# Fitting a minibinder to a bacterial ferredoxin

This site on a bacterial ferredoxin poses a mixed chemical problem: acidic side chains, nonpolar groups and loop backbone lie close together. A binder that covers such a surface displaces water, and must make up for the interactions that water provided.

Target sequence: MLCRRPAGAGRERHCGGNHQMAKYKIEIDREACIGDNACCDVAPATFEMDDESIAIVTDAAGDEADTILEAAQSCPTEAIILHDVETDEKVWPEG

Starting minibinder, 74 residues: SPELRERVIPIITFIVENGASEENREIIDEFIKFLRDNGFSEEAINLVRNAKTREEAHKAGRKLAKELHAIMAQ

Predicted structure:
């Protein structure tokens, strides 16, 4: 089956194979998320807003690690939690 | 209710960006009145009133967000 790009998506995604390994495990604290859309603006290949205006992870490797960290840091309630995939160390929020 | 979230988002954003300083006391007092009228706890209100540092402002924001979701889930 040939990989076809969905309409309106970014062009850099490589269908049919993994493009890069995720650097972070990404968790969303749905109780802390207020739906201000900041993370989706910063890292649009990684985050999307669901029907309830809560951020969800669509691709943990969608953006570069530094971009994902910036997106997490933009959240006013720190609802995005990042752990290093290899060490399981909590990278964000600092604590 | 979605209307409550739309009202609370700018409150949280303002507190995180500006804190609860003497210069913005009047608007912070208005936020506190709104929060109290809509069922937010005195604990959340105290966090807002005392949010002088960036860390305190984010803590207040997280508390407001969690209470908002609890209120909306009723």
């Amino acid at each position: 089956m040939l990989c076809r790009r969905p309409a309106g998506a970014g062009r850099e995604r490589h269908c049919g194979g993994n493009h890069q390994m995720a650097k972070y495990k990404i968790e969303i604290d749905r109780e802390a998320c207020i739906g201000d859309n900041a993370c989706c603006d910063v890292a649009p290949a990684t985050f999307e807003m669901d029907d309830e205006s809560i951020a969800i992870v669509t691709d943990a490797a969608g953006d570069e690690a530094d971009t994902i960290l910036e997106a997490a840091q933009s959240c006013p309630t720190e609802a995005i939690i990042l752990h290093d995939v290899e060490t399981d160390e909590k990278v964000w929020p600092e604590g | 209710s979605p209307e409550l979230r739309e009202r609370v988002i700018p409150i949280i954003t303002f507190i995180v960006e500006n804190g609860a300083s003497e210069e913005n006391r009047e608007i912070i007092d208005e936020f506190i009145k709104f929060l109290r009228d809509n069922g937010f706890s005195e604990e959340a209100i105290n966090l807002v009133r005392n949010a002088k540092t960036r860390e305190e402002a984010h803590k207040a924001g997280r508390k407001l967000a969690k209470e908002l979701h609890a209120i909306m889930a009723q």

All structures and binding effects described here are computed predictions, not measurements. Each variant is made from, and compared with, the reference, meaning the best design so far.

## H58->V

Q: How is binding affected by H58->V?

A: Very positively, the prediction says. The starting design has no reliable bound arrangement, whereas V58, in binder helix 4, rests against target T77 and E78. A compact nonpolar side chain probably suits the threonine methyl group and the carbon stem of the glutamate. This variant becomes the reference.

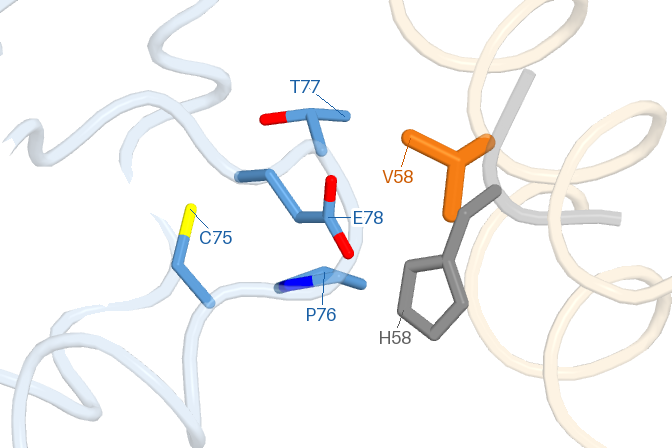
H58->V near target C75, P76, T77 and E78, with the old side chain gray, the new one orange and target residues blue. Only one of the repeated predictions is pictured each time, with dashes for its possible hydrogen bonds; the description keeps to bonds found in a majority of the models.

## R62->Y

Q: Evaluate R62->Y: better binder, worse binder, or equivalent?

A: A far worse predicted binder. In binder helix 4, R62 forms a salt bridge with target D29, touches A32 and T77, and hydrogen-bonds to the T77 and E78 backbone. Tyrosine manages only a hydrogen bond to D29 and contact with A32, while binder R5 loses its bond to the target I34 backbone. Arginine's charge and multiple hydrogen-bond donors seem hard to replace, and R62 stays.

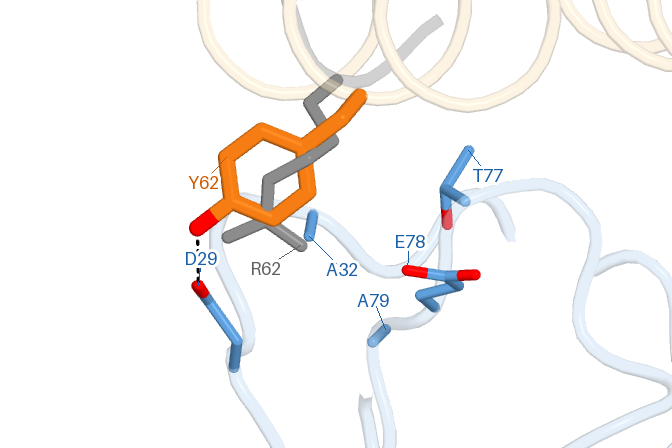
R62->Y beside target D29, A32, T77 and E78.

## T13->F

Q: With T13->F, would the binder hold the target more firmly?

A: Yes, more firmly, as modelled. T13, in binder helix 1, touches only target P76; phenylalanine keeps that contact and reaches D36. Aromatic rings often sit well against proline, and the broader surface may explain the gain. The swap joins the reference.

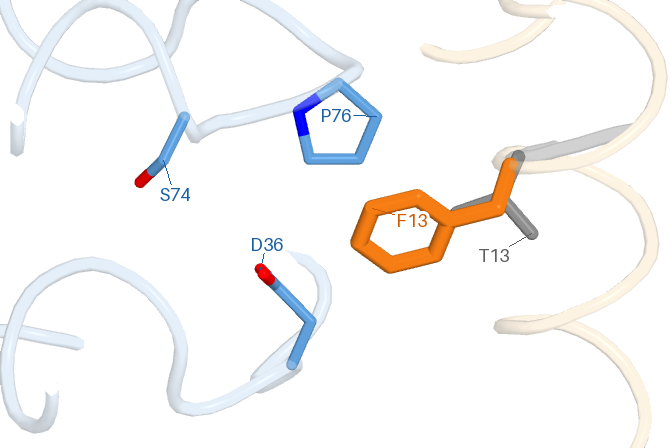
T13->F with target D36, S74 and P76.

## V58->D

Q: Is the V58->D variant a stronger binder than the reference, or a weaker one?

A: A much weaker one, by prediction. Valine lies against target T77 and E78, but with aspartate no dependable complex emerges. Placing a negative charge near target E78, while giving up nonpolar contact, is a likely cause. V58 is retained.

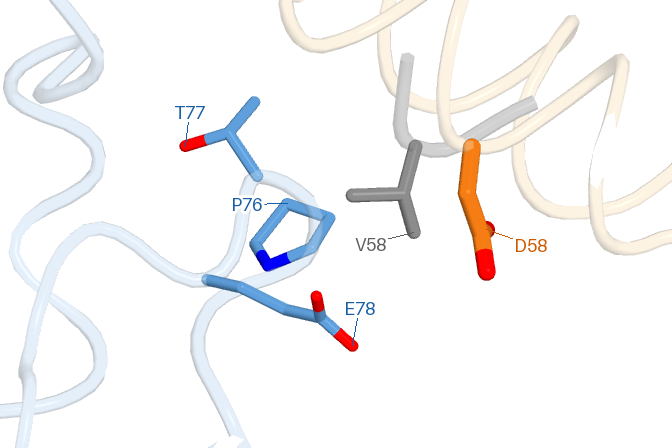
V58->D near target P76, T77 and E78.

## F13->M + K63->V + A65->V + H69->K

Q: Does F13->M + K63->V + A65->V + H69->K favour binding or disfavour it?

A: It strongly disfavours predicted binding. Binder M13 keeps target P76 but loses D36. In binder helix 4, position 63 makes no lasting contact either way, and V65 adds target I34 to alanine's contact with A32. Binder H69 hydrogen-bonds to the backbone of target R30, E31 and C33 and leans on E31; lysine keeps only the R30 and C33 bonds.

Elsewhere, binder R5 gains contact with target I34 as binder I12 loses it, and binder K66 loses a backbone-to-backbone bond with target E31. No single swap can be blamed, and none is kept.

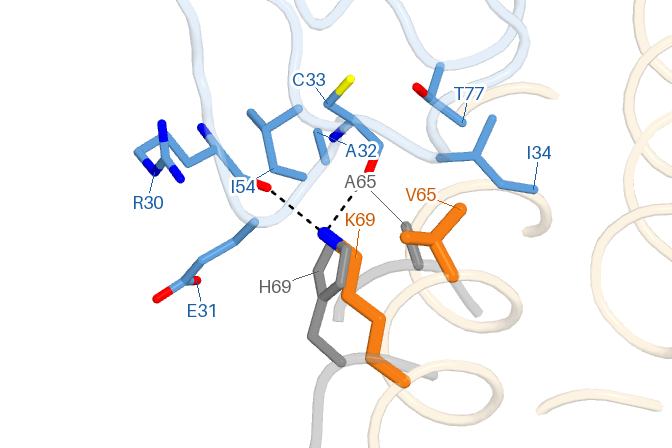
H69->K and A65->V among target R30, E31, A32, C33 and I34.

## V58->P

Q: How does V58->P affect binding?

A: Negatively, in the model. Proline touches target E78 but not T77. Binder R62 trades its salt bridge with target D29 for one with E78 and loses its bond to the E78 backbone, while binder R54 loses its own bridge to E78. Proline lacks a backbone NH and may distort helix 4, shifting these neighbours. The reference is unchanged.

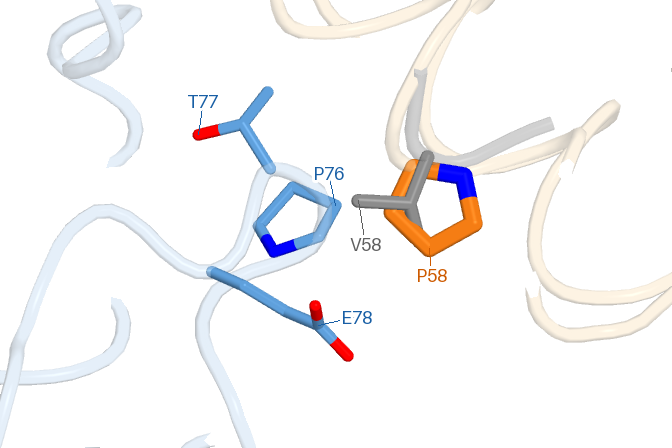
V58->P beside target P76, T77 and E78.

## V58->L

Q: Does V58->L give a better binder, a worse one, or an equivalent?

A: A far worse one, as computed. Leucine still meets target T77 and E78, but binder I12 loses target T77, binder V16 loses target P76, and binder R62 switches its salt bridge from target D29 to E78. The extra bulk may wedge helix 1 away, suggesting that size matters here as well as nonpolar character. Valine stays.

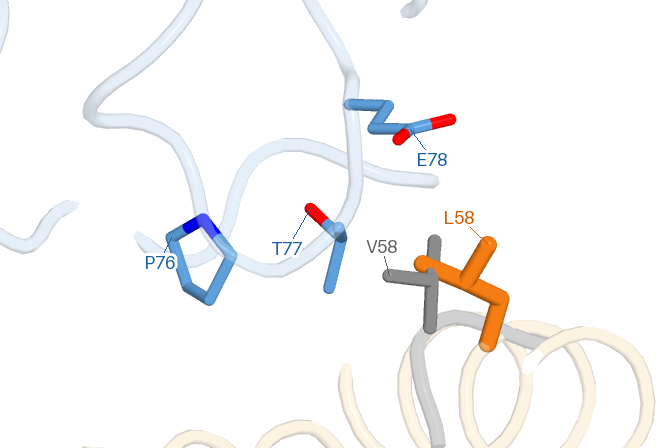
V58->L with target P76, T77 and E78.

## I12->M

Q: Would I12->M give the binder a firmer hold?

A: No, a much looser hold is predicted. I12, in binder helix 1, contacts target I34, P76 and T77; methionine keeps the first two. The missing contact need not be the cause, since a long, flexible chain may simply fit less well than a compact, branched one. The swap is dropped.

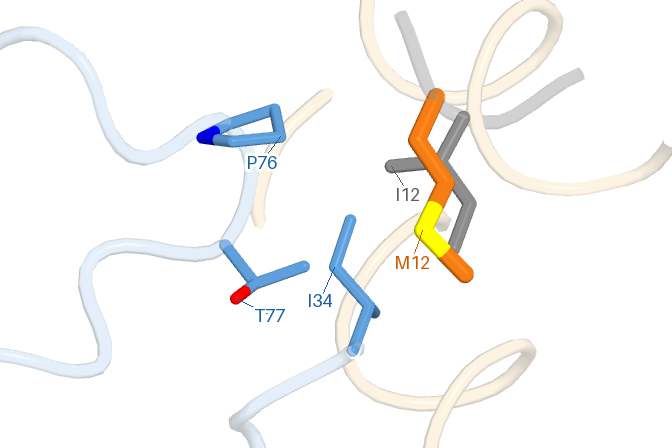
I12->M near target I34, P76 and T77.

## R5->L + R54->K + A65->N + H69->Y

Q: Which describes R5->L + R54->K + A65->N + H69->Y: stronger than the reference, or weaker?

A: Far weaker, according to the prediction. In the reference, binder R5 hydrogen-bonds to target S53, binder R54 pairs with target E78, binder A65 touches target A32, and binder H69 holds the target backbone at R30, E31 and C33. The variant cannot be placed reliably on the target, and the effects of its swaps cannot be separated. All are discarded.

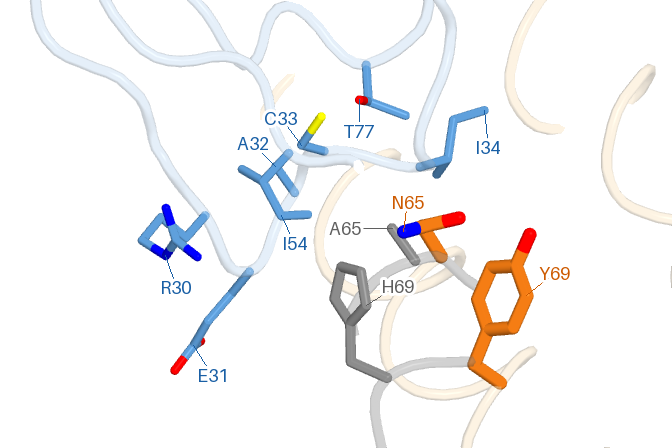
A65->N and H69->Y near target R30, E31, A32, C33 and I34.

## I9->D

Q: Is I9->D favourable or unfavourable for binding?

A: Highly unfavourable, as modelled. I9, in binder helix 1, lies across target I34 and D36, whereas aspartate touches only I34. Binder F13 picks up target I34, but binder I12 loses target T77, and binder H69 loses its bonds to target R30 and E31. Repulsion from target D36 and reduced nonpolar surface plausibly unsettle the interface. I9 remains.

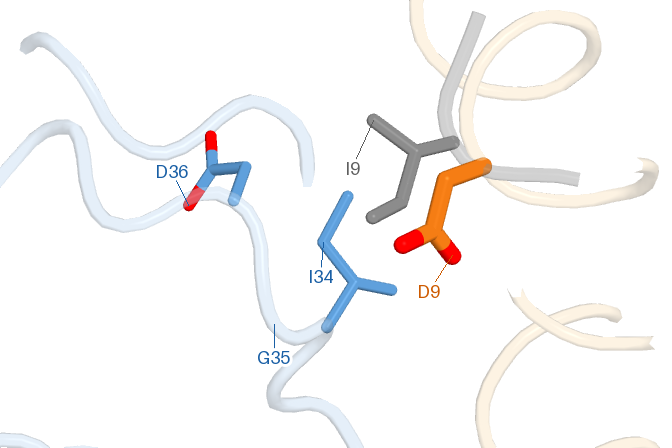
I9->D beside target I34, G35 and D36.

## I9->A

Q: How is binding affected by I9->A?

A: Negatively, by prediction. Alanine only grazes target I34 and D36, although binder R5 gains contact with I34. Since no charge is introduced, the result suggests that isoleucine's bulk matters in itself, and that aspartate carries an additional penalty. The reference keeps I9.

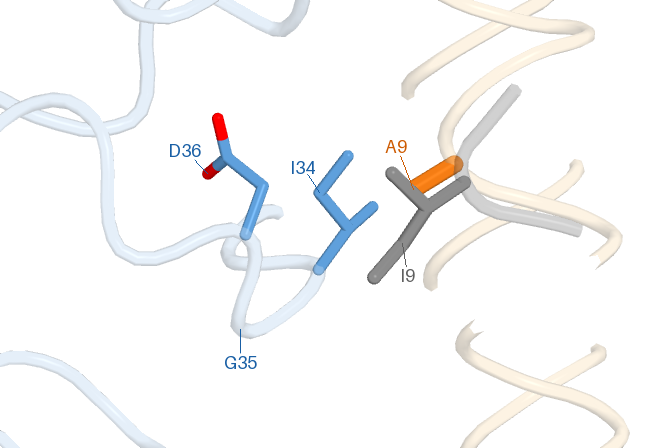
I9->A beside target I34, G35 and D36.

## P2->S + E3->A + I12->V + I32->A

Q: Evaluate P2->S + E3->A + I12->V + I32->A: better, worse, or equivalent?

A: A better predicted binder. Binder positions 2 (loop), 3 (helix 1) and 32 (helix 2) make no persistent target contact before or after. Binder V12 keeps target I34 and P76 but loses T77, as methionine did, so that contact appears dispensable. Binder R5 now rests against target S53, and binder A65 reaches target I34. The contacts do not reveal which swap helps. All four enter the reference.

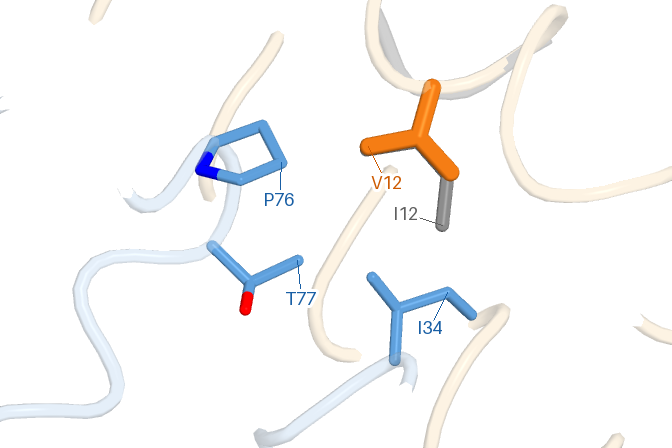
I12->V with target I34, P76 and T77.

## A65->F

Q: With A65->F, would the binder grip the target more firmly?

A: No, far less firmly, the model indicates. Binder A65 nestles against target A32 and I34, and with phenylalanine no convincing bound structure is found. Helix 4 probably passes too close to the target here to admit a ring. Alanine is kept.

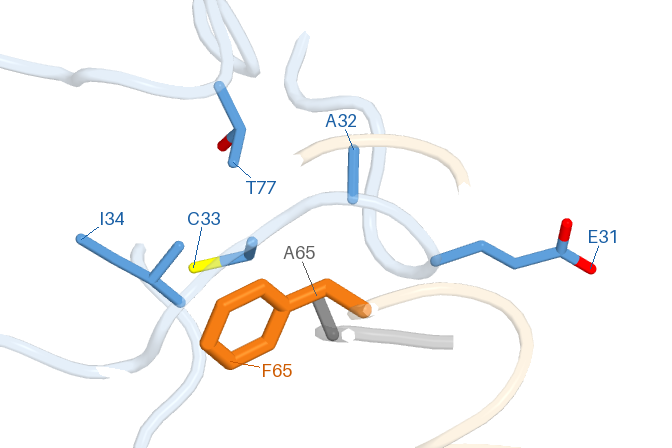
A65->F near target E31, A32, C33, I34 and T77.

## A65->S

Q: Is the A65->S variant a stronger or a weaker binder than the reference?

A: A weaker one, as computed. Serine keeps the contacts with target A32 and I34 and adds hydrogen bonds to the backbone of E31, A32 and C33. Contacts alone do not explain the decline; perhaps stripping water from the hydroxyl costs more than those bonds repay. A65 stays.

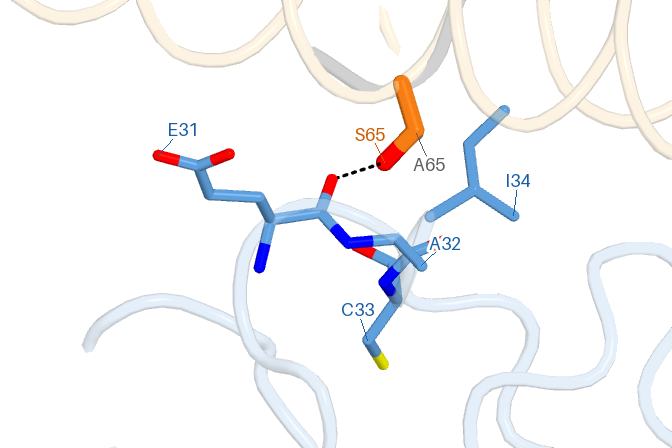
A65->S with target E31, A32, C33 and I34.

## I9->M + V16->L + R62->Y + A65->G

Q: Does I9->M + V16->L + R62->Y + A65->G favour binding or disfavour it?

A: It heavily disfavours modelled binding, leaving no trustworthy complex. In the reference, binder I9, V16 and A65 together cover target A32, I34, D36 and P76, while binder R62 links target D29 to the T77 and E78 backbone. R62->Y was damaging alone and probably contributes, but the share of each swap is unknown. None carries forward.

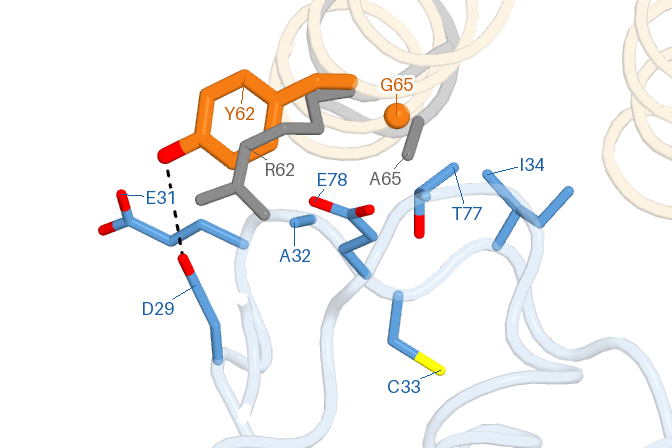
R62->Y and A65->G near target D29, A32, I34, T77 and E78.

## R5->H

Q: How does R5->H affect binding?

A: Negatively, the prediction says. R5, in binder helix 1, hydrogen-bonds to the target I34 backbone and touches S53; histidine only contacts target G35. Being shorter and mostly neutral, it likely lacks the reach and charge that suit this acidic surface. R5 is retained.

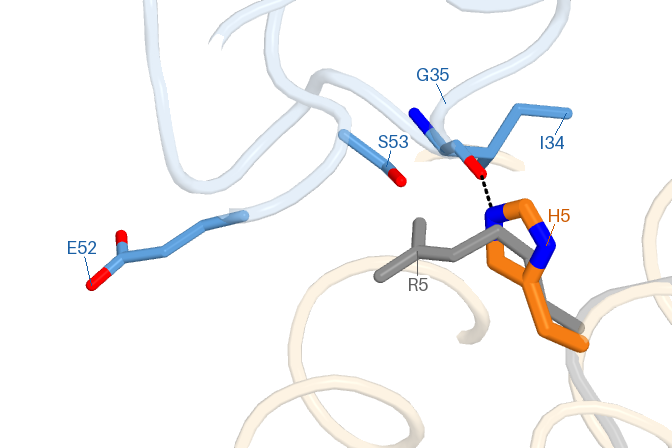
R5->H among target I34, G35, E52 and S53.

## H69->F

Q: Evaluate H69->F: better binder, worse binder, or equivalent?

A: A far worse binder is expected. Histidine bonds to the backbone of target R30, E31 and C33 and rests on E31, while phenylalanine merely brushes target E52. Both side chains are aromatic, so histidine's hydrogen-bonding ring nitrogens appear to be what matters. H69 remains.

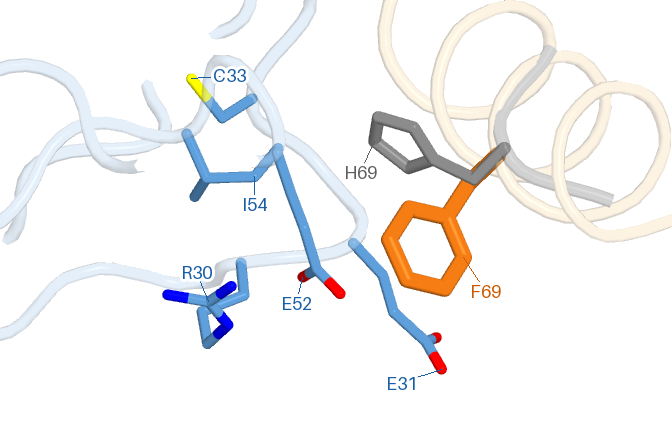
H69->F near target R30, E31, C33 and E52.

## V12->I + V58->R + R62->K + A65->L

Q: Would V12->I + V58->R + R62->K + A65->L make the binder hold on more firmly?

A: No, much less firmly by prediction, with no credible placement on the target. Isoleucine was tolerated at binder position 12 earlier, so the helix 4 swaps are likelier causes. Arginine may crowd target T77 and E78, leucine may crowd A32 and I34, and lysine may not span D29 and the target backbone as binder R62 does. These effects are not isolated, and the reference stands.

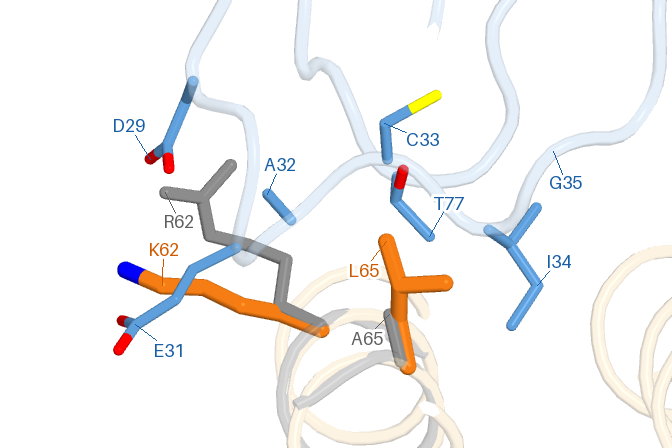
R62->K and A65->L, laid onto the reference's pose, near target D29, A32, I34 and T77.

## The resulting design

The best design overall is the P2->S + E3->A + I12->V + I32->A variant, which also inherits H58->V and T13->F. It is predicted to bind far better than the start, with a confidently modelled interface.

Final sequence: SSALRERVIPIVFFIVENGASEENREIIDEFAKFLRDNGFSEEAINLVRNAKTREEAVKAGRKLAKELHAIMAQ

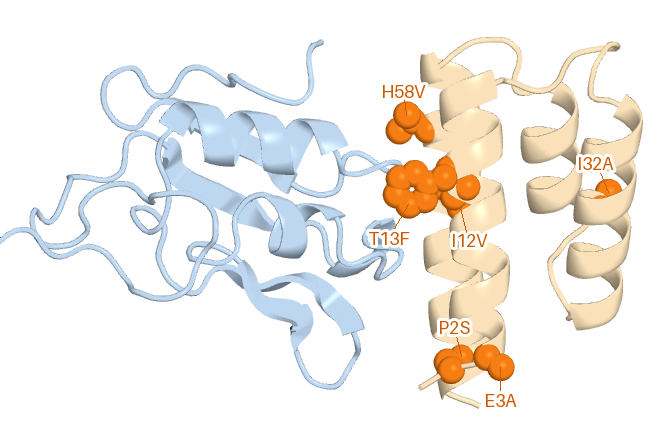
The whole final complex, with the target pale blue, the binder pale orange and side chains that differ from the start as orange spheres.

## What this target wants

The predictions favour nonpolar contacts flanked by polar anchors. On binder helix 1, I9, V12, F13 and V16 together cover target I34, D36 and P76. Position 9 prefers nonpolar bulk, position 12 a branched side chain such as valine or isoleucine, and position 13 an aromatic ring. On helix 4, size appears critical: valine at 58 fits target T77 and E78, and alanine at 65 fits target A32 and I34.

Among the anchors, binder R62 pairs with target D29, and binder R5, R62 and H69 all hydrogen-bond to target backbone. Binder R54 pairs with target E78 and binder K66 touches target E31, though neither is tested alone.

The predictions argue against acids at binder positions 9 and 58, alanine at 9, methionine at 12, proline or leucine at 58, and bulky or polar groups at 65. They also favour keeping arginine at 5 and 62 and histidine at 69, where the rings tried in their place fail to reproduce the backbone hydrogen bonds.